The starting design is an antibody Fv, a heavy-chain variable domain paired with a light-chain one, bound to a cupin domain-containing protein from Bacteroidota. Cupins are small proteins built around a barrel of beta strands. Residues are numbered sequentially along each chain as shown here, so the numbers do not follow an antibody numbering scheme.

Target: MNVFHQLESTPEKEIFGGWFGRMIHGENMTISYFRAKAGSILPRHSHPHEQISTVLEGELELTIGEETRICRLGDVAVIPSNVEHQARALTDVRVMDVFAPVREDYR

Starting design: VH: EVQLQQSGPELVKPGASVKISCKTSGYIFTKYIMYWVKQSLGKSLEWIGGNLIALGGTTYKQFFKGKATLTVDKSSSTAYMELRSLTSEDSAVYYCARSGYRELGVLRFWGQGTSVTVSS VL: DIVMTQSQKFMSTSVGDRVSVTCKSSQNVRNNLAWYQQKPGQSPKALIYSASTRFSGVPDHFTGSGSGTDFTLTISNVQSADLAEYFCQQAYDAPLTFGGGTKLEIK

Folding the sequences together gives this model.
Amino acid sequence: MNVFHQLESTPEKEIFGGWFGRMIHGENMTISYFRAKAGSILPRHSHPHEQISTVLEGELELTIGEETRICRLGDVAVIPSNVEHQARALTDVRVMDVFAPVREDYR
Amino acid sequence: EVQLQQSGPELVKPGASVKISCKTSGYIFTKYIMYWVKQSLGKSLEWIGGNLIALGGTTYKQFFKGKATLTVDKSSSTAYMELRSLTSEDSAVYYCARSGYRELGVLRFWGQGTSVTVSS
Amino acid sequence: DIVMTQSQKFMSTSVGDRVSVTCKSSQNVRNNLAWYQQKPGQSPKALIYSASTRFSGVPDHFTGSGSGTDFTLTISNVQSADLAEYFCQQAYDAPLTFGGGTKLEIK
Repeated sequence: MNVFHQLESTPEKEIFGGWFGRMIHGENMTISYFRAKAGSILPRHSHPHEQISTVLEGELELTIGEETRICRLGDVAVIPSNVEHQARALTDVRVMDVFAPVREDYR
Repeated sequence: EVQLQQSGPELVKPGASVKISCKTSGYIFTKYIMYWVKQSLGKSLEWIGGNLIALGGTTYKQFFKGKATLTVDKSSSTAYMELRSLTSEDSAVYYCARSGYRELGVLRFWGQGTSVTVSS
Repeated sequence: DIVMTQSQKFMSTSVGDRVSVTCKSSQNVRNNLAWYQQKPGQSPKALIYSASTRFSGVPDHFTGSGSGTDFTLTISNVQSADLAEYFCQQAYDAPLTFGGGTKLEIK
């Protein structure tokens, strides 16, 4: 298992139409660095993984359950397990997500 | 060429379950959403939900939570919908439909439909 | 849920005519509106996305227009092959919802 990674040399994958990610996996956690162009939509969904999202660049409209907020640099959101959420990129965005347990489906 | 091939017609009794398959080809299965739609005789199209395959996530219209379960088998590029506790109200044609590439809320390519008939 | 209303359930027309199918949403969906054609005995076929953009392979006598809450599918120079039911669908928020349909009959 490689314990040191350089993010900018980590392969970028299109995970979902218009959403490009770089993934680093530990034993119990996954961290994902996503980017998307303005106007990109990540449709409403839920998953069993708890997720913590923070915006690194741009403006992201994030809906968690029934609450919607425009998130910017420094805003952090906790998405509990199995809570429906969706996102809209209002500008070009970069977002860091942390998942627990590990996202085996991202490998 | 994008193809969505659904399993054949089902004639089932009330209270039973049915599992409809939607085998896909001609595209990368995990890059899109697989939606499911109900169409009762003489009625409009009703969105059931979708499997956001690459994200490991699902979404359901509230009415179908507990009625429908959406799963996938990535190794065979096949999506499934299981309908449980069937009643005559579940008699309909059911479609799988793949999203567009960036038009993720649009049902770009449709399967041929699977007729489900619930009769005593 | 966003309600999509097609006020005309049936429309009768003749080959060569111009017909307009209308669709209203209960909320602003911007341009996130799709149109589908369903011929008798067939599955639906996607025609228009983003209110006005035709999918590849769709004849150019189908024209979509509108934004916000009011949308129109115009079929110019109607052909006998256009005998079908037409549905609008909002692609803005889950649950995705369809209009009730408009059956186009050719005299």

The heavy chain does most of the work. Its CDR-H2 loop lies along the target, with Leu52 and Leu55 resting on a greasy, partly aromatic patch that includes Phe16, Leu42, Pro43 and His45. Thr58 in the same loop pairs backbone to backbone with target Ser46. Ile33 from CDR-H1 and Leu104 from CDR-H3 add to the packing on Phe16 and Pro43, while Tyr101 hydrogen-bonds to Glu14. The light chain covers a more polar edge, where Asp93 in CDR-L3 forms a salt bridge with the target's Arg88 and a hydrogen bond to Gln86. Structures and binding outcomes alike come from computer models, so nothing here should be taken as a laboratory result.

Each variant below is compared with the template, meaning the best design up to that point.

The first substitution was heavy-chain Leu104Pro, in CDR-H3. Leu104 packed against the target's Phe16 and Pro43. Predicted binding was stronger, and the variant became the template. Pro104 kept both of those contacts and added Ile41. Nearby, heavy-chain Lys31 gained a salt bridge with Glu14, while Lys65 lost its own with Glu84. One plausible reading is that proline's compact, rigid ring suits this nonpolar spot, though the shifts around it may have contributed.

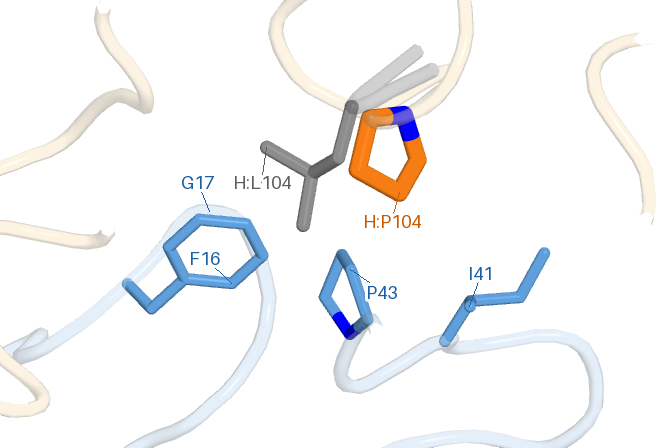
Heavy-chain Leu104Pro, with the old side chain in gray, the new one in orange and target residues Phe16, Gly17, Ile41 and Pro43 in blue. In every panel, a dashed line is a polar contact in that particular model; the description keeps to bonds found in a majority of the models.

Next came light-chain Asn32Tyr, in CDR-L1. Asn32 had no lasting contact with the target. The substitution is predicted to be harmless but no improvement, so the template stood. Tyr32 did reach the target, packing on Ile41. That new contact apparently added little, and the model does not show why.

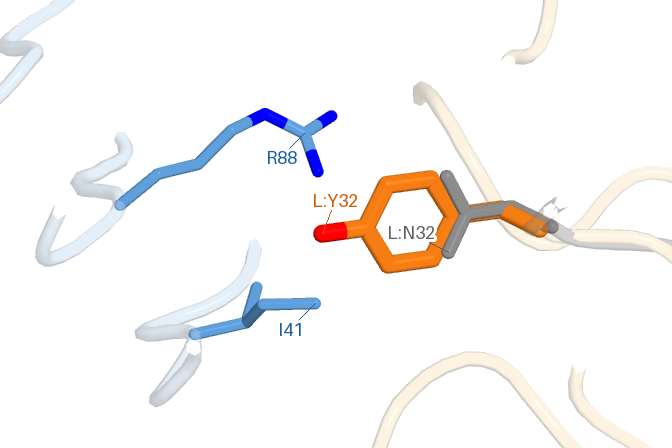
Light-chain Asn32Tyr, with target residues Ile41 and Arg88.

Light-chain Asp93Trp exchanged the acid that bridged to Arg88 and hydrogen-bonded to Gln86 for a large aromatic residue. The predicted effect was negative, and the template was kept. The model could not place the complex with confidence, so there are no new contacts to interpret. The likely problem is the loss of a negative charge facing a positively charged arginine, perhaps made worse by tryptophan's bulk.

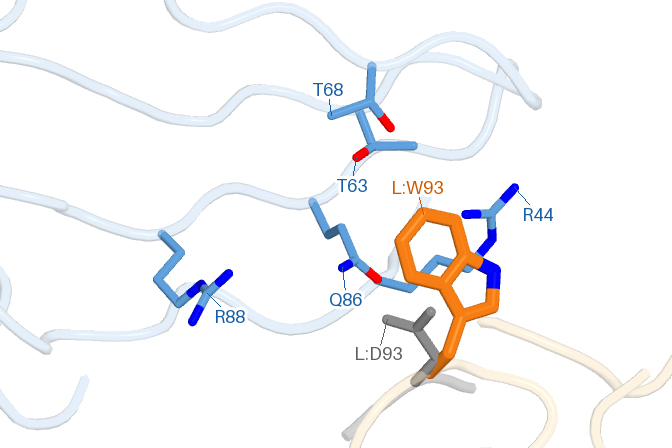
Light-chain Asp93Trp, with target residues Arg44, Thr63, Thr68, Gln86 and Arg88.

Heavy-chain Arg102Gln changed a CDR-H3 residue that made only glancing contact with the target's Ser40. Predicted binding stayed about level, and the template did not change. Gln102 packed on Gly18 instead, while a hydrogen bond between heavy-chain Thr59 and Glu84 disappeared. The small gain and small loss may have offset each other.

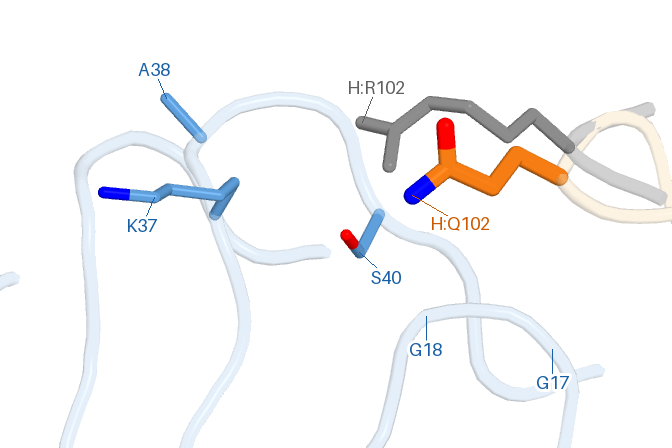
Heavy-chain Arg102Gln, with target residues Gly17, Gly18, Lys37, Ala38 and Ser40.

Heavy-chain Pro104Ile returned to the CDR-H3 position that now held proline, packed on Phe16, Ile41 and Pro43. This variant is predicted to destabilize the complex, and Pro104 stayed. No trustworthy placement emerged, so the contacts cannot explain the result. Isoleucine is nonpolar too, which suggests that greasiness alone is not enough here and that proline's rigidity or compactness may matter.

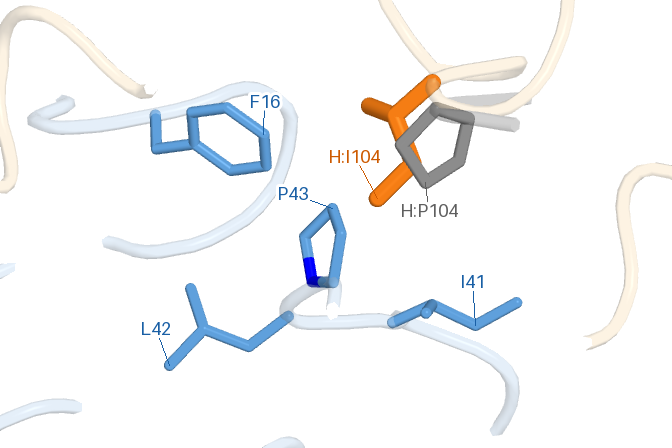
Heavy-chain Pro104Ile, with target residues Phe16, Ile41, Leu42 and Pro43.

Heavy-chain Tyr101Met replaced the CDR-H3 tyrosine that hydrogen-bonded to Glu14 and packed on Glu14 and Gly17. It made no clear difference to predicted binding, and the template carried on unchanged. Met101 only grazed those two residues, and Lys31 lost its salt bridge with Glu14. Neighboring Arg102, however, formed a salt bridge with the same glutamate, which may have made up for what was lost.

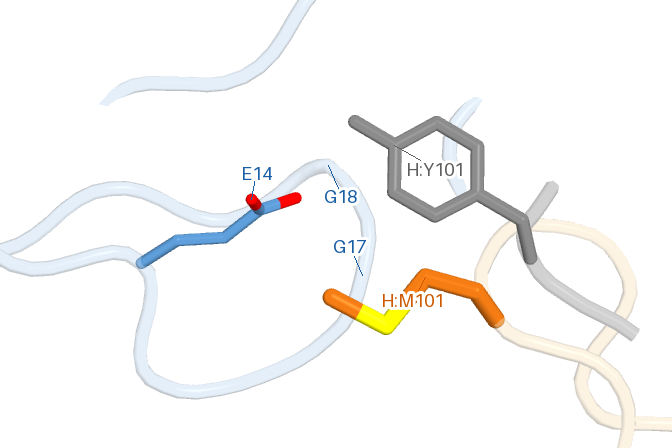
Heavy-chain Tyr101Met, with target residues Glu14, Gly17 and Gly18.

Light-chain Asn32Ser revisited the CDR-L1 position with a smaller polar residue, again starting from an asparagine without a steady partner on the target. The substitution is predicted to be harmless, with no gain to carry forward. Ser32 found no steady partner either, which fits a position that contributes little to binding.

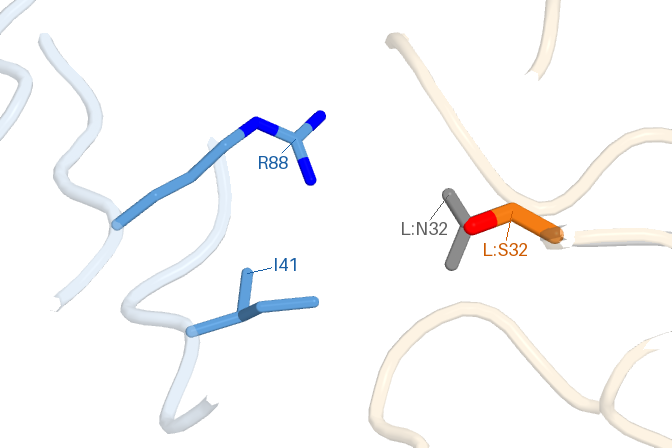
Light-chain Asn32Ser, with target residues Ile41 and Arg88.

Heavy-chain Tyr101Gly removed the whole side chain at the position that touched Glu14 and Gly17. The substitution is predicted to be harmful, and Tyr101 was retained. The modelled pose was too uncertain to give reliable contacts. Glycine can neither pack nor hydrogen-bond through a side chain, and its flexibility may also leave the loop less ordered.

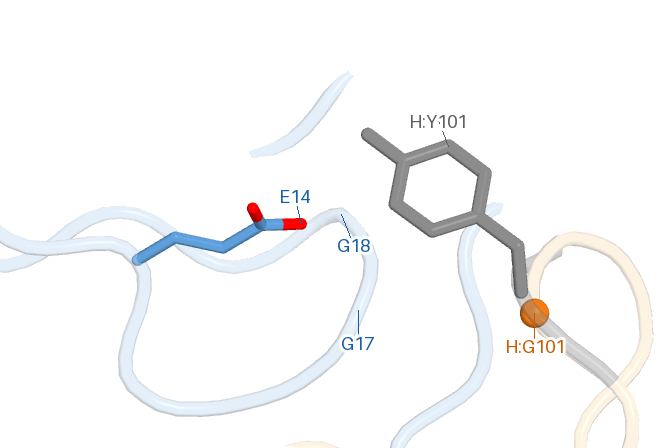
Heavy-chain Tyr101Gly, with target residues Glu14, Gly17 and Gly18.

Heavy-chain Leu55Ile swapped one branched, nonpolar residue for another in CDR-H2. Leu55 packed on Leu42 and His45, and its backbone hydrogen-bonded to Arg103. Predicted binding was essentially the same, so the template kept its leucine. Ile55 reproduced all of these contacts, as might be expected from two side chains so close in size and character. Light-chain Arg30 also picked up a salt bridge with Glu61, with no visible benefit.

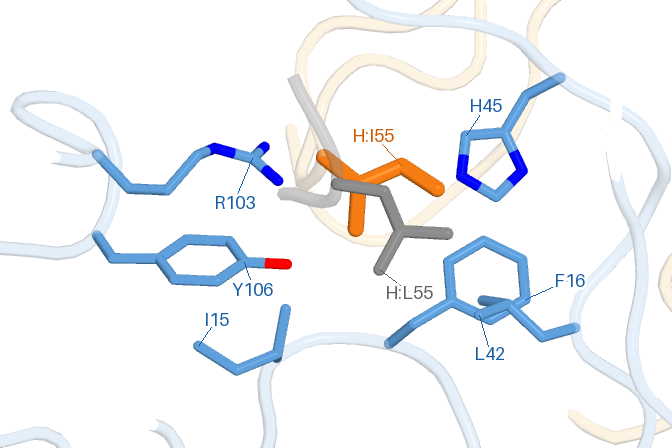
Heavy-chain Leu55Ile, with target residues Ile15, Phe16, Leu42, His45, Arg103 and Tyr106.

Heavy-chain Gly105Leu gave a side chain to a CDR-H3 glycine that had no steady contact with the target. The predicted effect was positive, and Leu105 joined Pro104 in the template. The new leucine packed on Pro43. A nonpolar side chain beside a nonpolar proline is a reasonable explanation for the gain.

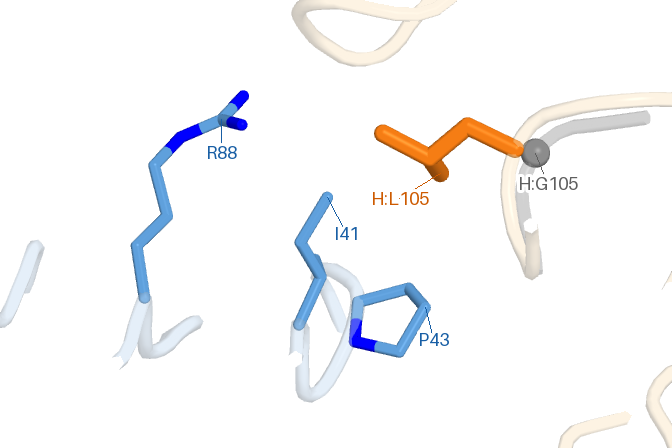
Heavy-chain Gly105Leu, with target residues Ile41, Pro43 and Arg88.

Heavy-chain Thr30Ser trimmed a methyl group from a CDR-H1 residue that came only marginally close to Ile15. The change is predicted to be neutral, and it was not adopted. Ser30 had no steady contact at all. So little was at stake at this position that a small change in size would not be expected to matter.

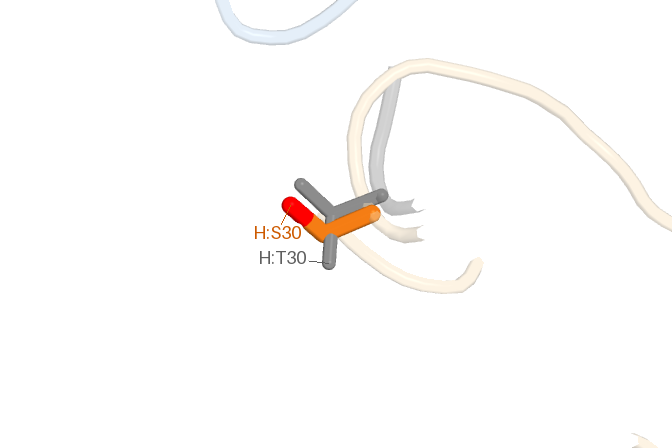
Heavy-chain Thr30Ser, with no target residue close enough to be drawn.

Light-chain Tyr92Phe took the hydroxyl off a CDR-L3 tyrosine whose backbone hydrogen-bonded to Arg88. Predicted binding held steady, neither better nor worse, and the template kept Tyr92. Phe92 maintained the backbone hydrogen bond and packed on Arg88. Since that bond comes from the backbone and the aromatic ring remains, the hydroxyl seems dispensable.

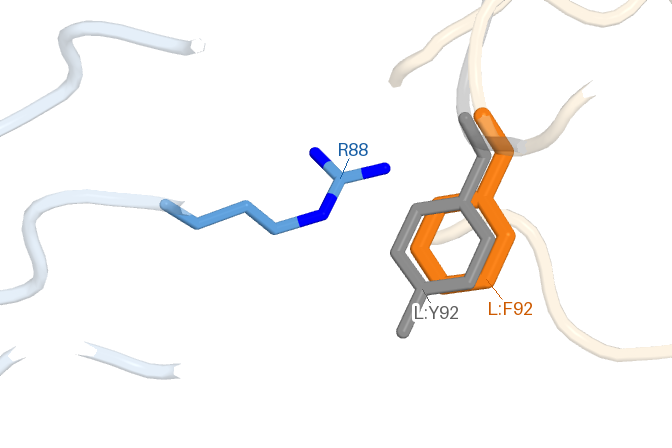
Light-chain Tyr92Phe, with target residue Arg88.

Heavy-chain Leu55Ile + Gly56Asn changed two neighbors in CDR-H2. Leu55 had its packing on Leu42 and His45 and its backbone bond to Arg103, while Gly56 merely brushed Ser46, His47, Arg103 and Asp105. Together the two substitutions are predicted to stabilize the complex, and both entered the template. Ile55 kept its earlier contacts and added Tyr106, while Asn56 hydrogen-bonded to Asp105 and packed on it. Some contacts were lost, including Ala54 with Ile15. Because Leu55Ile alone had made no clear difference on an earlier template, Asn56 is a likely contributor, but Gly56Asn was not tested by itself.

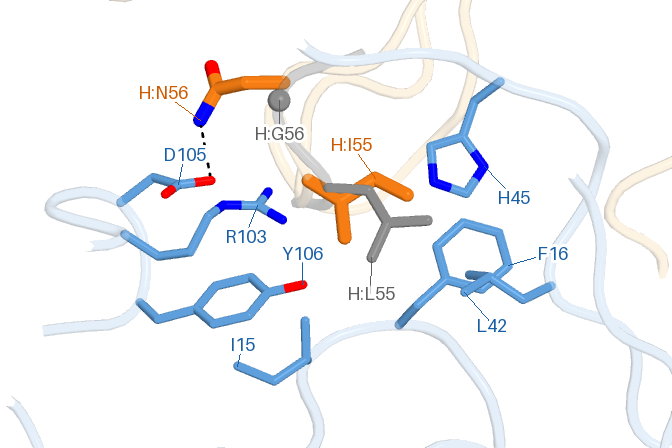
Heavy-chain Leu55Ile + Gly56Asn, with target residues Ile15, Phe16, Leu42, His45, Arg103, Asp105 and Tyr106.

Heavy-chain residues were left alone in light-chain Arg30Gln, which replaced a charged CDR-L1 residue with a neutral one. Arg30 had no steady contact with the target in this template. The variant was predicted to bind about as well as before, and Arg30 remained. Gln30 made no steady contact either, so the loss of charge had no obvious partner to affect.

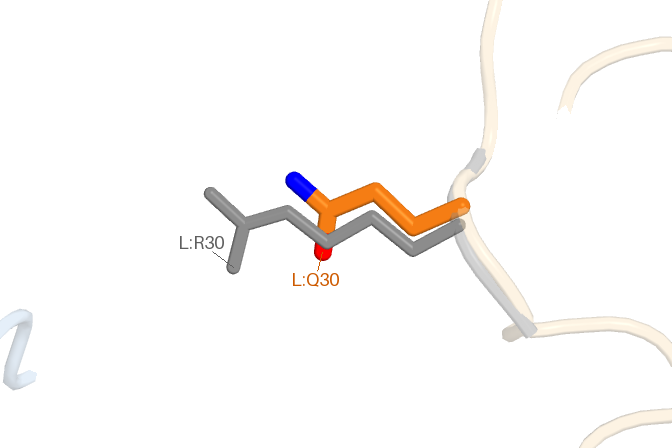
Light-chain Arg30Gln, with no target residue close enough to be drawn.

Heavy-chain Ile55Leu + Leu105Thr altered CDR-H2 and CDR-H3 at once. Ile55 packed on Leu42, His45 and Tyr106 and used its backbone to bond Arg103; Leu105 packed on Pro43. Predicted binding was weaker, and neither substitution was kept. Leu55 lost Tyr106 but held its other contacts, and Thr105 still packed on Pro43. Elsewhere, Arg102 gained a salt bridge with Glu14, while backbone hydrogen bonds from Thr58 to Ser46 and from Tyr60 to Glu84 were lost. Reduced nonpolar contact may be part of the cause, but the pair cannot show which substitution did the damage.

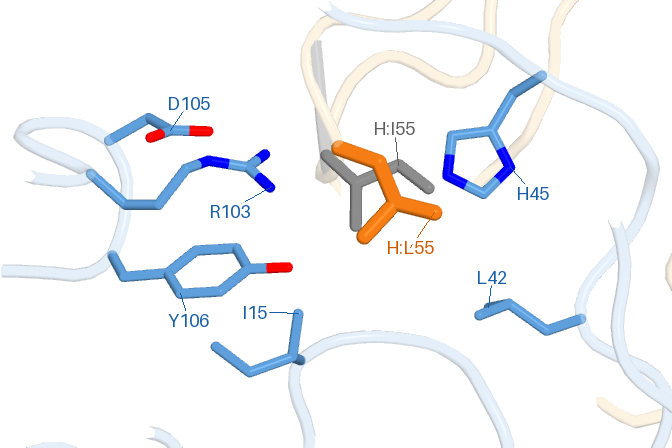
Heavy-chain Ile55Leu, one of the pair, with target residues Ile15, Leu42, His45, Arg103, Asp105 and Tyr106.

Heavy-chain Ile55Val shortened the CDR-H2 side chain that packed on Leu42, His45 and Tyr106. The predicted effect was negative, and Ile55 stayed in place. Val55 kept His45, Tyr106 and the backbone bond to Arg103 but lost Leu42. Leu52 shifted to touch Phe16 and Leu42 while giving up Pro43. The likeliest reason is size: valine is one carbon smaller and seems to fill this pocket less well.

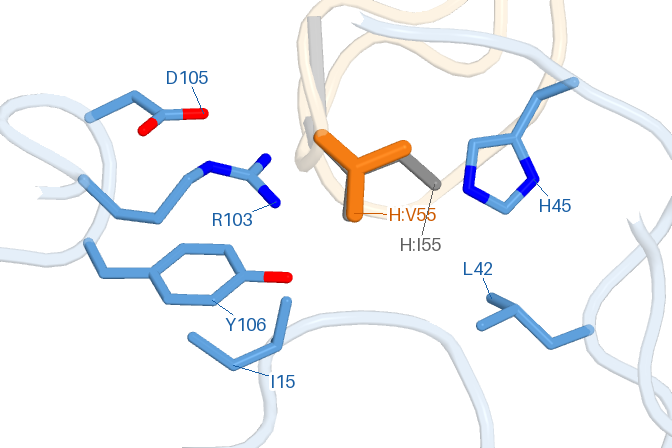
Heavy-chain Ile55Val, with target residues Ile15, Leu42, His45, Arg103, Asp105 and Tyr106.

Heavy-chain Leu52Ala cut back another nonpolar CDR-H2 residue, one that packed on Pro43 and His45. Predicted binding was far weaker, and the template kept Leu52. Ala52 only skimmed Phe16. The damage also showed at a distance, since light-chain Asp93 lost its salt bridge with Arg88, although Lys31 regained one with Glu14. Alanine is probably too small to fill the space that leucine occupied.

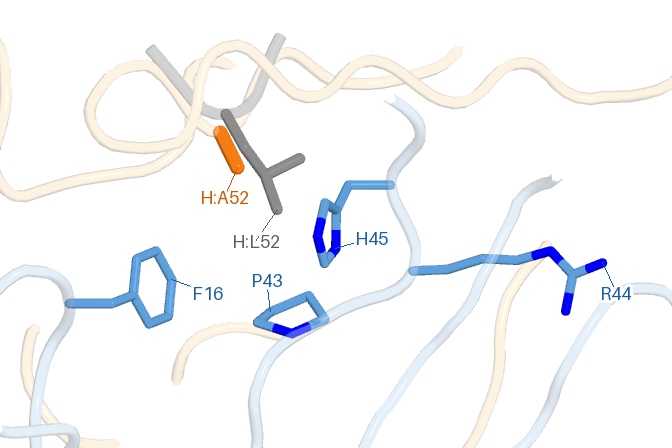
Heavy-chain Leu52Ala, with target residues Phe16, Pro43, Arg44 and His45.

Heavy-chain Thr58Pro placed a proline in CDR-H2 where Thr58 paired with Ser46 through its backbone. The substitution is predicted to be severely harmful, and Thr58 was retained. Pro58 made only slight contact with Ser46, and Ile55 lost both its packing on Leu42 and its backbone bond to Arg103. New contacts from Lys31 to Glu14 and Gly17 did not compensate. Proline's ring limits backbone hydrogen bonding, which likely explains the broken pairing.

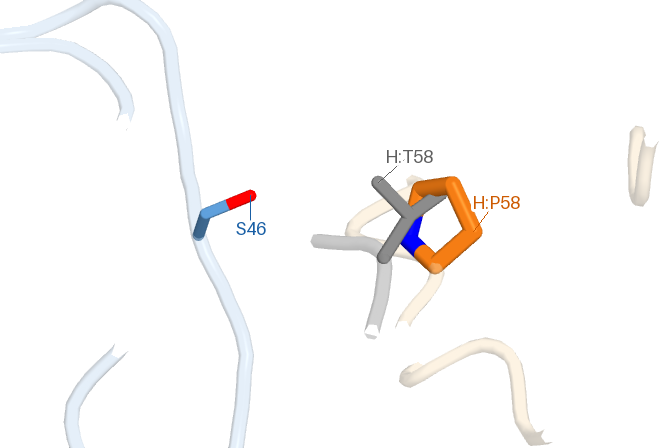
Heavy-chain Thr58Pro, with target residue Ser46.

The overall best design is therefore the template that carries heavy-chain Leu55Ile, Gly56Asn, Leu104Pro and Gly105Leu. Its predicted binding is far stronger than that of the starting design, and its interface is modelled with confidence.

Best design: VH: EVQLQQSGPELVKPGASVKISCKTSGYIFTKYIMYWVKQSLGKSLEWIGGNLIAINGTTYKQFFKGKATLTVDKSSSTAYMELRSLTSEDSAVYYCARSGYREPLVLRFWGQGTSVTVSS VL: DIVMTQSQKFMSTSVGDRVSVTCKSSQNVRNNLAWYQQKPGQSPKALIYSASTRFSGVPDHFTGSGSGTDFTLTISNVQSADLAEYFCQQAYDAPLTFGGGTKLEIK

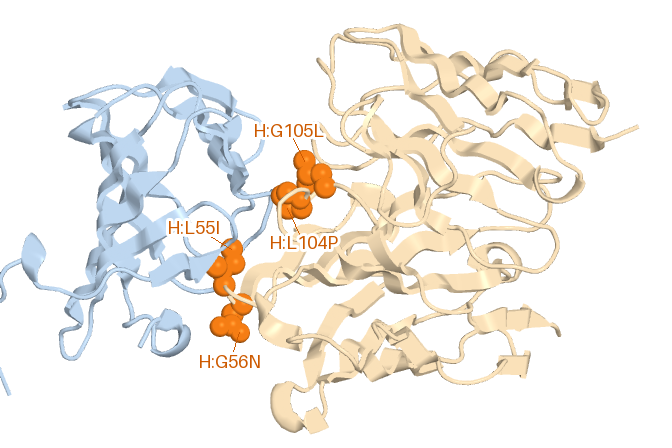
The whole complex of the best design, with the target in pale blue, the binder in pale orange and the side chains that differ from the starting design shown as orange spheres.

Taken together, the predictions favor a binder that covers this target's nonpolar patch with well-sized side chains and meets its charged edges with matching polar groups. Heavy-chain position 52 calls for a full-sized nonpolar residue such as leucine, and alanine is the change to avoid. Position 55 also favors a larger nonpolar residue: isoleucine and leucine were interchangeable when swapped alone on an earlier template, whereas valine fell short. In CDR-H3, proline was favored over both leucine and isoleucine at 104, and leucine over glycine at 105. Threonine at 105 remains unresolved, because it was tried only alongside a change at 55.

Among the polar contacts, asparagine at heavy-chain 56 looks promising opposite Asp105, with the caveat that it arrived together with Ile55. Position 58 needs a residue that leaves the backbone free to pair with Ser46, which argues against proline. Position 101 tolerated methionine in place of tyrosine but not glycine, so some side chain there appears to be needed. On the light chain, an acid at 93 suits Arg88 and Gln86, and tryptophan is a poor substitute. An aromatic residue at 92 works with or without its hydroxyl. Light-chain positions 30 and 32 and heavy-chain position 30 accepted the few changes tried without clear gain or loss, so they offer room to vary but little sign of improving predicted binding.